# Designing a minibinder for the DjlA N-terminal domain

A tyrosine stands out among the charged side chains on one helical surface of the target, a Pseudomonadota protein containing the N-terminal domain of the co-chaperone DjlA. All structures and binding outcomes here are computational estimates, and none has been measured.

Target sequence: MIGALKALFEPARKGQPEVTEHQLHLAAATLLIETARADARQDGVEEAALTATLKRSLGLSEAELSALLAEANAQADAATSLYQFTRLINDHFTPARKQELIIDMWKVAYADGDLDKYEEHLIRRVAELIYVPHEDYIRAKLAMSRR

Starting minibinder, 94 residues: SSSSSSSRRRRRERIRRELLELIEEVREELEEQRDQGEDPEIVEAELEYLEDLREDFEEDFANPEEVSDRRIDFYADELQWLRRRARRRRRRRQ

In silico complex, binder last:
């Protein structure tokens, strides 16, 4: 797990901001990458497209994305890696913070104006794993659809 | 025709027919819930998604023998998910 992500799970300090918006963007990107790997439908071409969209939509650097991909690819078992990360999210994130993650993922899915059904499927899988209610998942989709 | 070719064709046609029946089952339930005014934003979003799925399904299954098992599983999973959501809403109303 990269250092910027580890800070998300450290104990809160008095007088400190809770979590930065950029740290939430990194967590959303991690969830999408790990879920896509565990789903077994992603290939190298699809990974490159997802990576480009994540950079553009969430303002991630090339270095950050390379580090996330390298960490994910270092894991021998994609399902175990996904479970470990979603467990951290479930243990440490409030419902409001989880909702912000889902909104970020819909932002990625709508980045080029077309909704990709595969991306919608990935977001649904994440919402189930981190216990975001179906109603909130749908409302986030509607808020990001723009028209 | 050969027995293995005929058997494979019959299986693929059965799968197509079963998925079409599931699409229509989910559509009828969602339309009923829409008519009852139940969670209108959510039900309308689900109907829109179902129509998008149906359109892709019709295109893919124009040649059923060429559809991969992964695409079949994708459609089954999405349709069963929609059905579970719709059934839970109905039970809460009862």
């Amino acid at each position: 797990m990269i250092g910027a992500l580890k800070a998300l799970f450290e104990p809160a300090r008095k007088g400190q901001p809770e979590v930065t918006e950029h740290q939430l963007h990194l967590a959303a990107a991690t969830l999408l990458i790990e879920t896509a790997r565990a789903d077994a439908r992603q290939d190298g071409v699809e990974e490159a497209a997802l990576t480009a969209t994540l950079k553009r939509s969430l303002g991630l650097s090339e270095a950050e994305l390379s580090a996330l991909l390298a960490e994910a690819n270092a894991q021998a078992d994609a399902a175990t890696s996904l479970y470990q990360f979603t467990r951290l999210i479930n243990d440490h994130f409030t419902p409001a913070r989880k909702q912000e993650l889902i909104i970020d993922m819909w932002k990625v899915a709508y980045a080029d104006g077309d909704l990709d059904k595969y991306e919608e499927h990935l977001i649904r899988r994440v919402a189930e794993l981190i216990y975001v209610p179906h109603e909130d998942y749908i409302r986030a989709k509607l808020a990001m659809s723009r028209r | 025709s050969s027995s293995s070719s005929s058997s494979r064709r019959r299986r693929r046609e059965r799968i197509r027919r079963e998925l079409l029946e599931l699409i229509e089952e989910v559509r009828e339930e969602l339309e009923e819930q829409r008519d009852q005014g139940e969670d209108p934003e959510i039900v309308e979003a689900e109907l829109e998604y179902l129509e998008d799925l149906r359109e892709d399904f019709e295109e893919d299954f124009a040649n059923p023998e060429e559809v991969s098992d992964r695409r079949i599983d994708f459609y089954a999973d999405e349709l069963q998910w929609l059905r579970r959501r719709a059934r839970r809403r109905r039970r809460r109303r009862q």

Each mutant makes one substitution in the parent, the best binder so far. The starting design has no reliably predicted placement on the target.

## E78->Y

What does E78->Y do in the binder's third helix? It is predicted to leave binding about the same. Neither version docks convincingly, so there are no contacts to compare, and the parent stays.

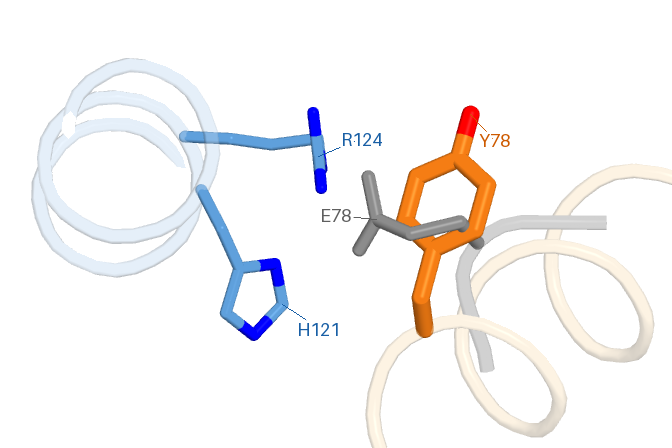
E78->Y is shown with target H121 and R124, with the old side chain gray, the new one orange and target residues blue. Here and below, any dashes link polar atoms that lie close in one sampled model; a bond that most other predictions lack is treated as absent in the text.

## R92->Q

How does R92->Q, near the end of that helix, compare? Predicted stability hardly moves. The binder's placement is uncertain with or without this positive charge, and the substitution is dropped.

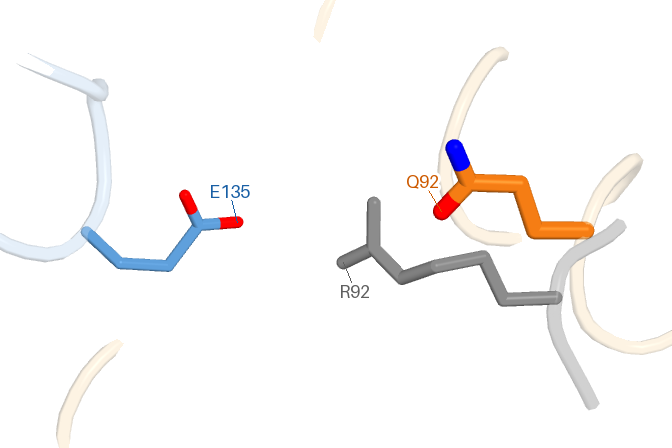
R92->Q is shown with target E135.

## W81->Y

What follows from W81->Y, also in the third helix? This mutant is predicted to strengthen binding and becomes the parent. A credible complex now emerges, with Y81 lying against target R124, E128 and H134 and hydrogen bonding to H134. A smaller ring tipped with a hydroxyl probably suits this polar patch better than tryptophan does.

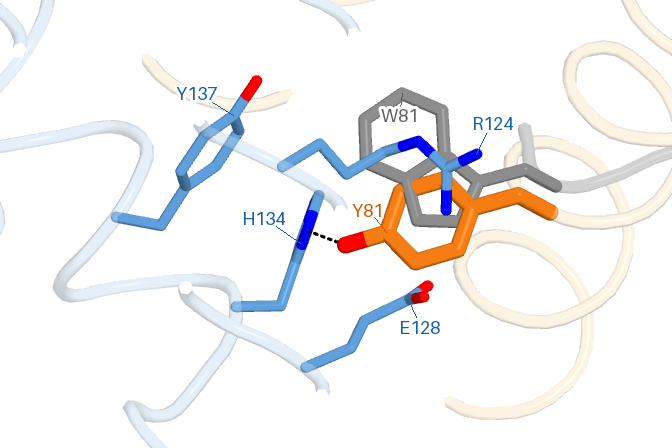
W81->Y is shown with target R124, E128, H134 and Y137.

## E41->K

What happens with E41->K in the second helix? The charge reversal is predicted to destabilize the complex severely and is rejected. The parent's E41 touches target L142 and forms a salt bridge with R146, while the mutant has no dependable placement. Lysine may be repelled by that arginine.

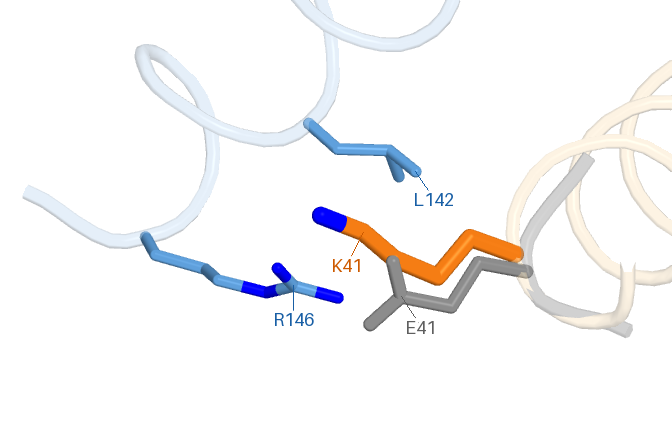
E41->K is overlaid on the parent's pose, with target L142 and R146.

## Y81->Q

How does Y81->Q fare? Binding is predicted to weaken sharply, so Y81 stays. Docking becomes uncertain. Glutamine can hydrogen bond, but presumably cannot replace the ring's broad contact with target R124, E128 and H134.

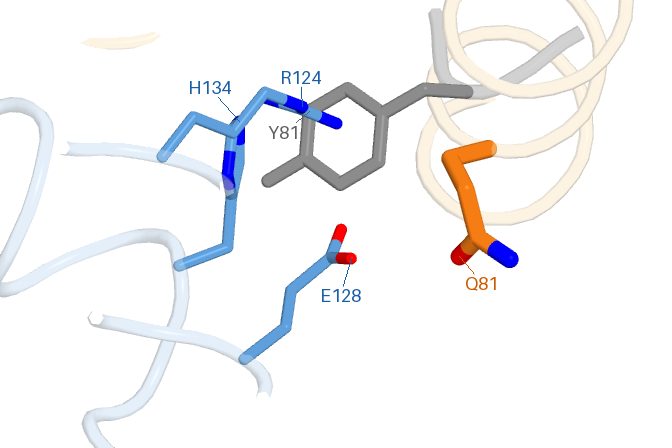
Y81->Q is shown with target R124, E128 and H134.

## Y81->L

And Y81->L? It is predicted to destabilize the complex greatly and is discarded. No reliable arrangement remains. Leucine offers neither a flat ring nor a hydroxyl for target H134, suggesting that hydrophobicity alone is insufficient.

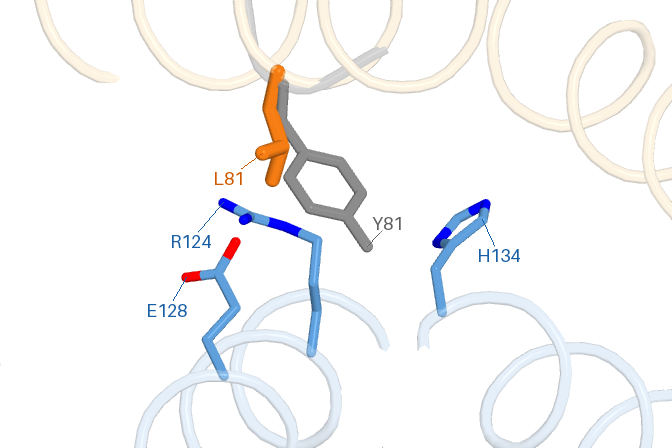
Y81->L is overlaid on the parent's pose, with target R124, E128 and H134.

## E78->K

What does E78->K do to this parent? It is predicted to weaken binding drastically, and E78 is retained. The glutamate rests on target H121, hydrogen bonds to it and pairs with R124. Lysine would face that arginine with a like charge, a plausible reason the docking becomes unreliable.

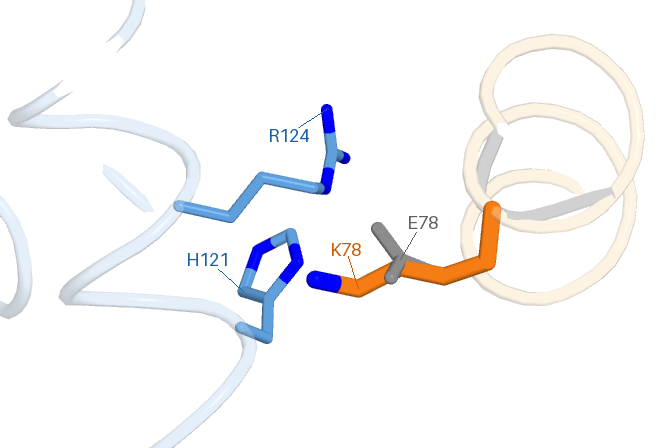
E78->K is overlaid on the parent's pose, with target H121 and R124.

## Y81->D

Where does Y81->D lead? Strong destabilization is predicted, and the parent stands. The mutant has no settled placement. Aspartate is probably too short to span target R124, E128 and H134 as tyrosine does, and it may also repel E128.

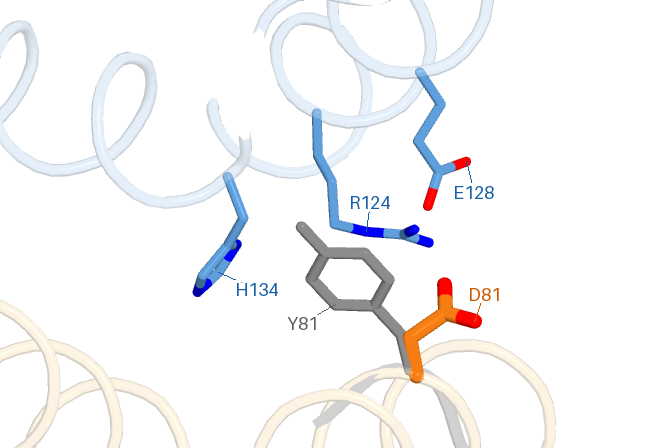
Y81->D is overlaid on the parent's pose, with target R124, E128 and H134.

## A45->M

What is the effect of A45->M in the second helix? It is predicted to weaken binding and is set aside. A45 sits against target L142, and with methionine the docking is doubtful. The longer side chain may crowd a close approach between helices.

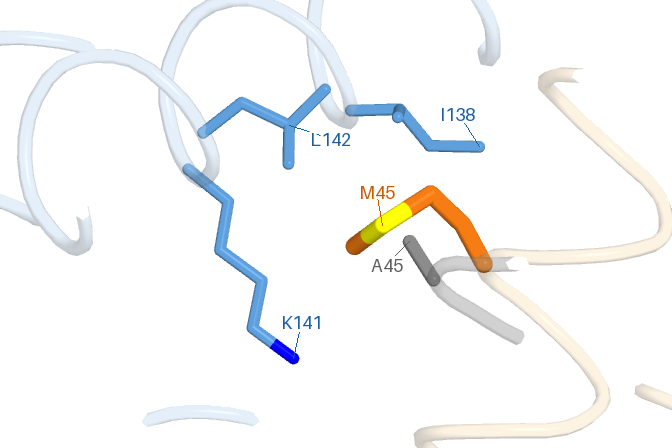
A45->M is shown with target I138, K141 and L142.

## R92->Q on the Y81 parent

What does R92->Q do in this background? Predicted binding is essentially unchanged, so R92 remains. Neither side chain touches the target consistently. Elsewhere, binder D52 gains contact with target K117 and binder R71 moves away from that lysine, with no clear net effect.

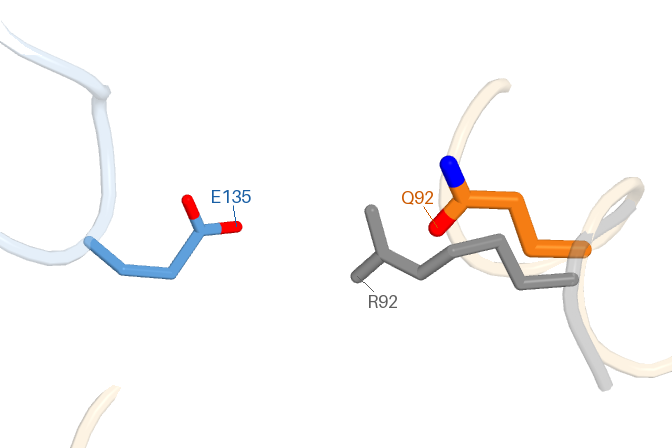
R92->Q is shown with target E135.

## E46->Q

How does the second helix respond to E46->Q? The substitution is predicted to destabilize the complex markedly and is not kept. E46 hydrogen bonds to target H134, whereas the mutant cannot be placed reliably. Since the two side chains are similar in size, the charged carboxylate may be the better partner for histidine.

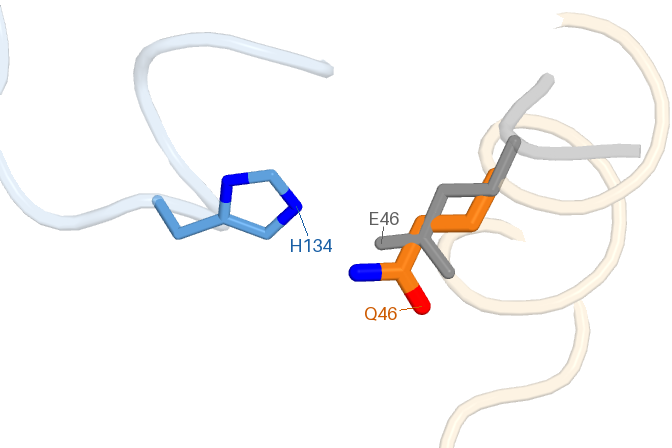
E46->Q is shown with target H134.

## F74->Q

What comes of F74->Q in the third helix? Binding is predicted to weaken greatly, leaving the parent in place. F74 lies against target K117 and H121, and glutamine leaves the docking unresolved. The lysine's hydrocarbon stem and the histidine ring probably favor a nonpolar neighbor.

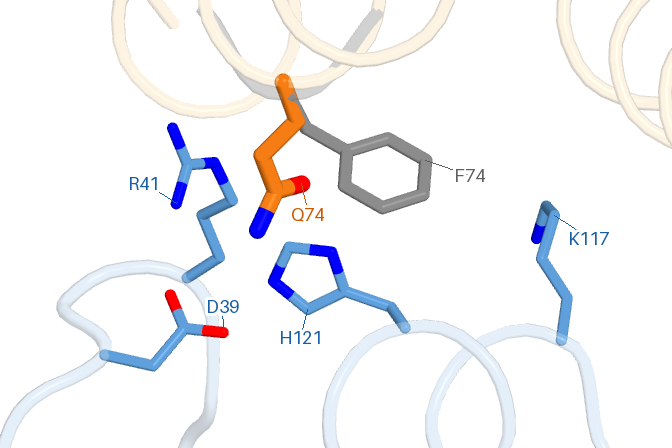
F74->Q is overlaid on the parent's pose, with target D39, R41, K117 and H121.

## I42->T

What about I42->T in the second helix? This mutant is predicted to destabilize the complex heavily and is rejected. I42 nestles against target E135 and I138, while the mutant lacks a trustworthy placement. Threonine keeps the branching but is smaller and more polar, so it likely covers I138 poorly.

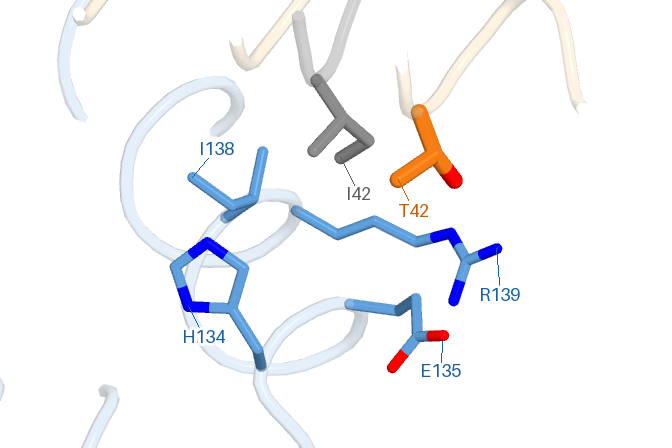
I42->T is shown with target H134, E135, I138 and R139.

## E41->I

How does E41->I compare with the parent? Predicted binding holds about level, and E41 stays. Isoleucine only grazes target L142 and loses the salt bridge to R146, while binder D39 comes near the like-charged target E135. The bridge thus seems dispensable, and the lysine result more likely reflects added positive charge.

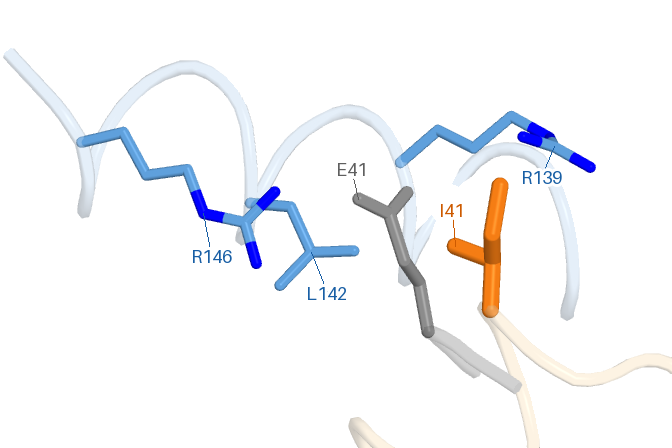
E41->I is shown with target R139, L142 and R146.

## E78->H

What does E78->H bring? It is predicted to weaken binding substantially and is dropped. The placement becomes uncertain. Like lysine, histidine lacks the carboxylate that engages target H121 and R124, which may explain both results. Tyrosine's earlier neutral result says little, because that parent had no reliable interface to lose.

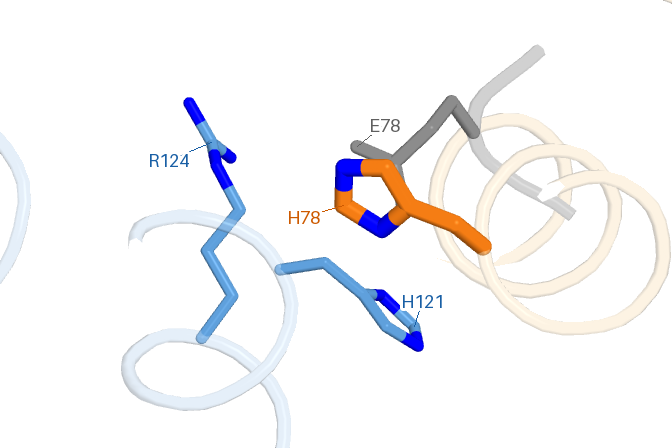
E78->H is overlaid alongside target H121 and R124.

## A45->Q

What results from A45->Q? A large destabilization is predicted, so A45 is retained. Alanine's contact with target L142 gives way to uncertain docking. Together with methionine, this suggests that space is tight, and a polar group beside leucine may add to the cost.

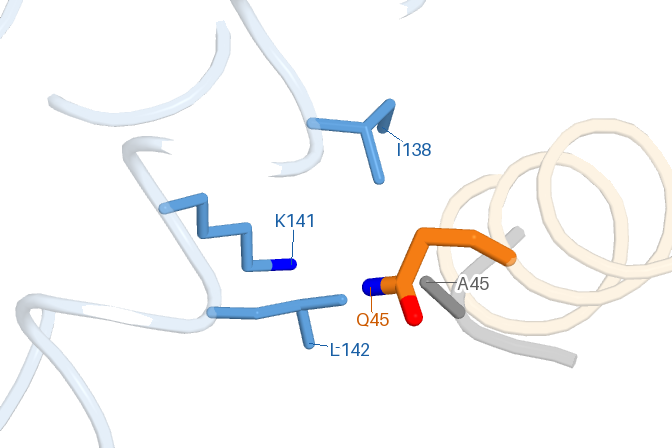
A45->Q is shown with target I138, K141 and L142.

## R71->A

How does R71->A in the third helix fare? It is predicted to strengthen binding greatly, and this mutant becomes the parent. R71 holds a positive charge near target K117, whereas alanine just brushes Y118. Binder R70 now leans on Y118 and binder D77 hydrogen bonds to H121, although binder D56 loses its contact and salt bridge with K117. Relief of repulsion probably lets the helix settle more favorably.

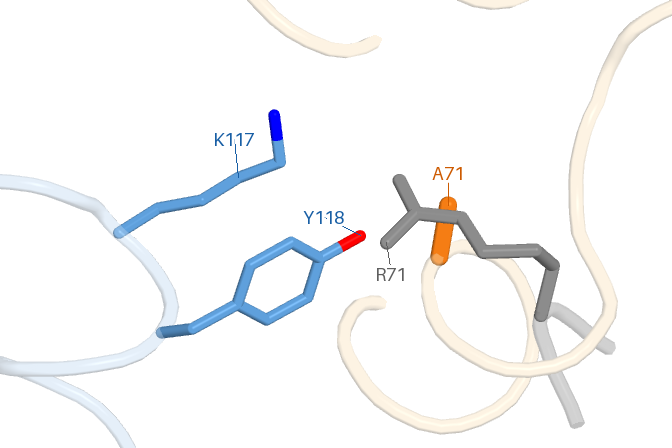
R71->A is shown with target K117 and Y118.

## F74->V

What does F74->V do on the A71 parent? It is predicted to stabilize the complex and is carried forward. Valine touches target K117, Y118 and H121, as phenylalanine does in this parent, and binder Y75 gains contact with K117. A compact side chain may allow a closer fit while keeping the nonpolar surface that glutamine lacks.

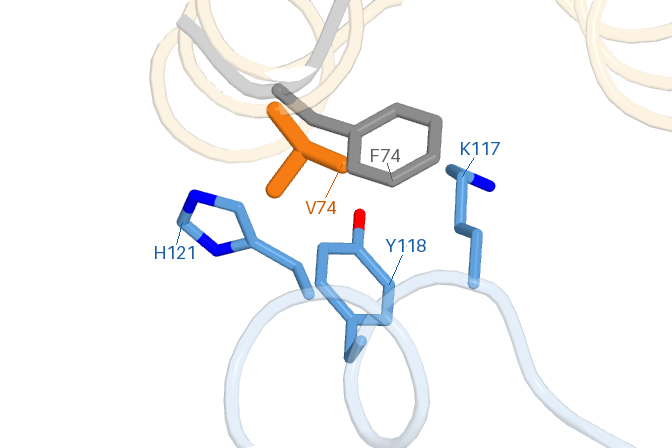
F74->V is shown with target K117, Y118 and H121.

## The resulting design

The best design overall is R71->A + F74->V + W81->Y. It is predicted to bind far more strongly than the start, with a confidently modelled interface.

Final sequence: SSSSSSSRRRRRERIRRELLELIEEVREELEEQRDQGEDPEIVEAELEYLEDLREDFEEDFANPEEVSDRAIDVYADELQYLRRRARRRRRRRQ

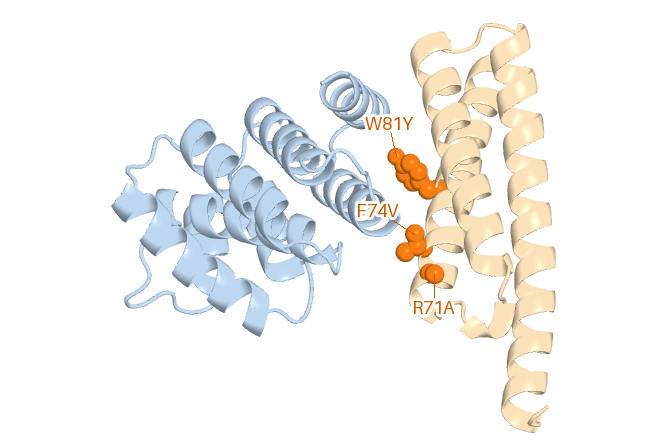
The whole final complex shows the target in pale blue and the binder in pale orange, with side chains that differ from the start as orange spheres.

## What this target wants

Along the binder's third helix, the predictions favor tyrosine at 81 against target R124, E128 and H134, glutamate at 78 beside H121 and R124, and a compact nonpolar residue at 74 against K117, Y118 and H121. Position 71 does better with alanine than with a positive charge near K117. Position 92 appears to matter little.

Along the second helix, they favor isoleucine at 42 against target I138, alanine at 45 against L142, and glutamate at 46 for H134. Position 41 accepts glutamate, which pairs with target R139 in the final model, or isoleucine. Binder D60 and R84 also form salt bridges with target K117 and E128 respectively, though neither position is tested by substitution.

The predictions argue against positive charge at binder positions 41, 71 and 78, long side chains at 45, polar replacements at 42 and 74, and loss of the carboxylate at 46 or 78 or the tyrosine at 81.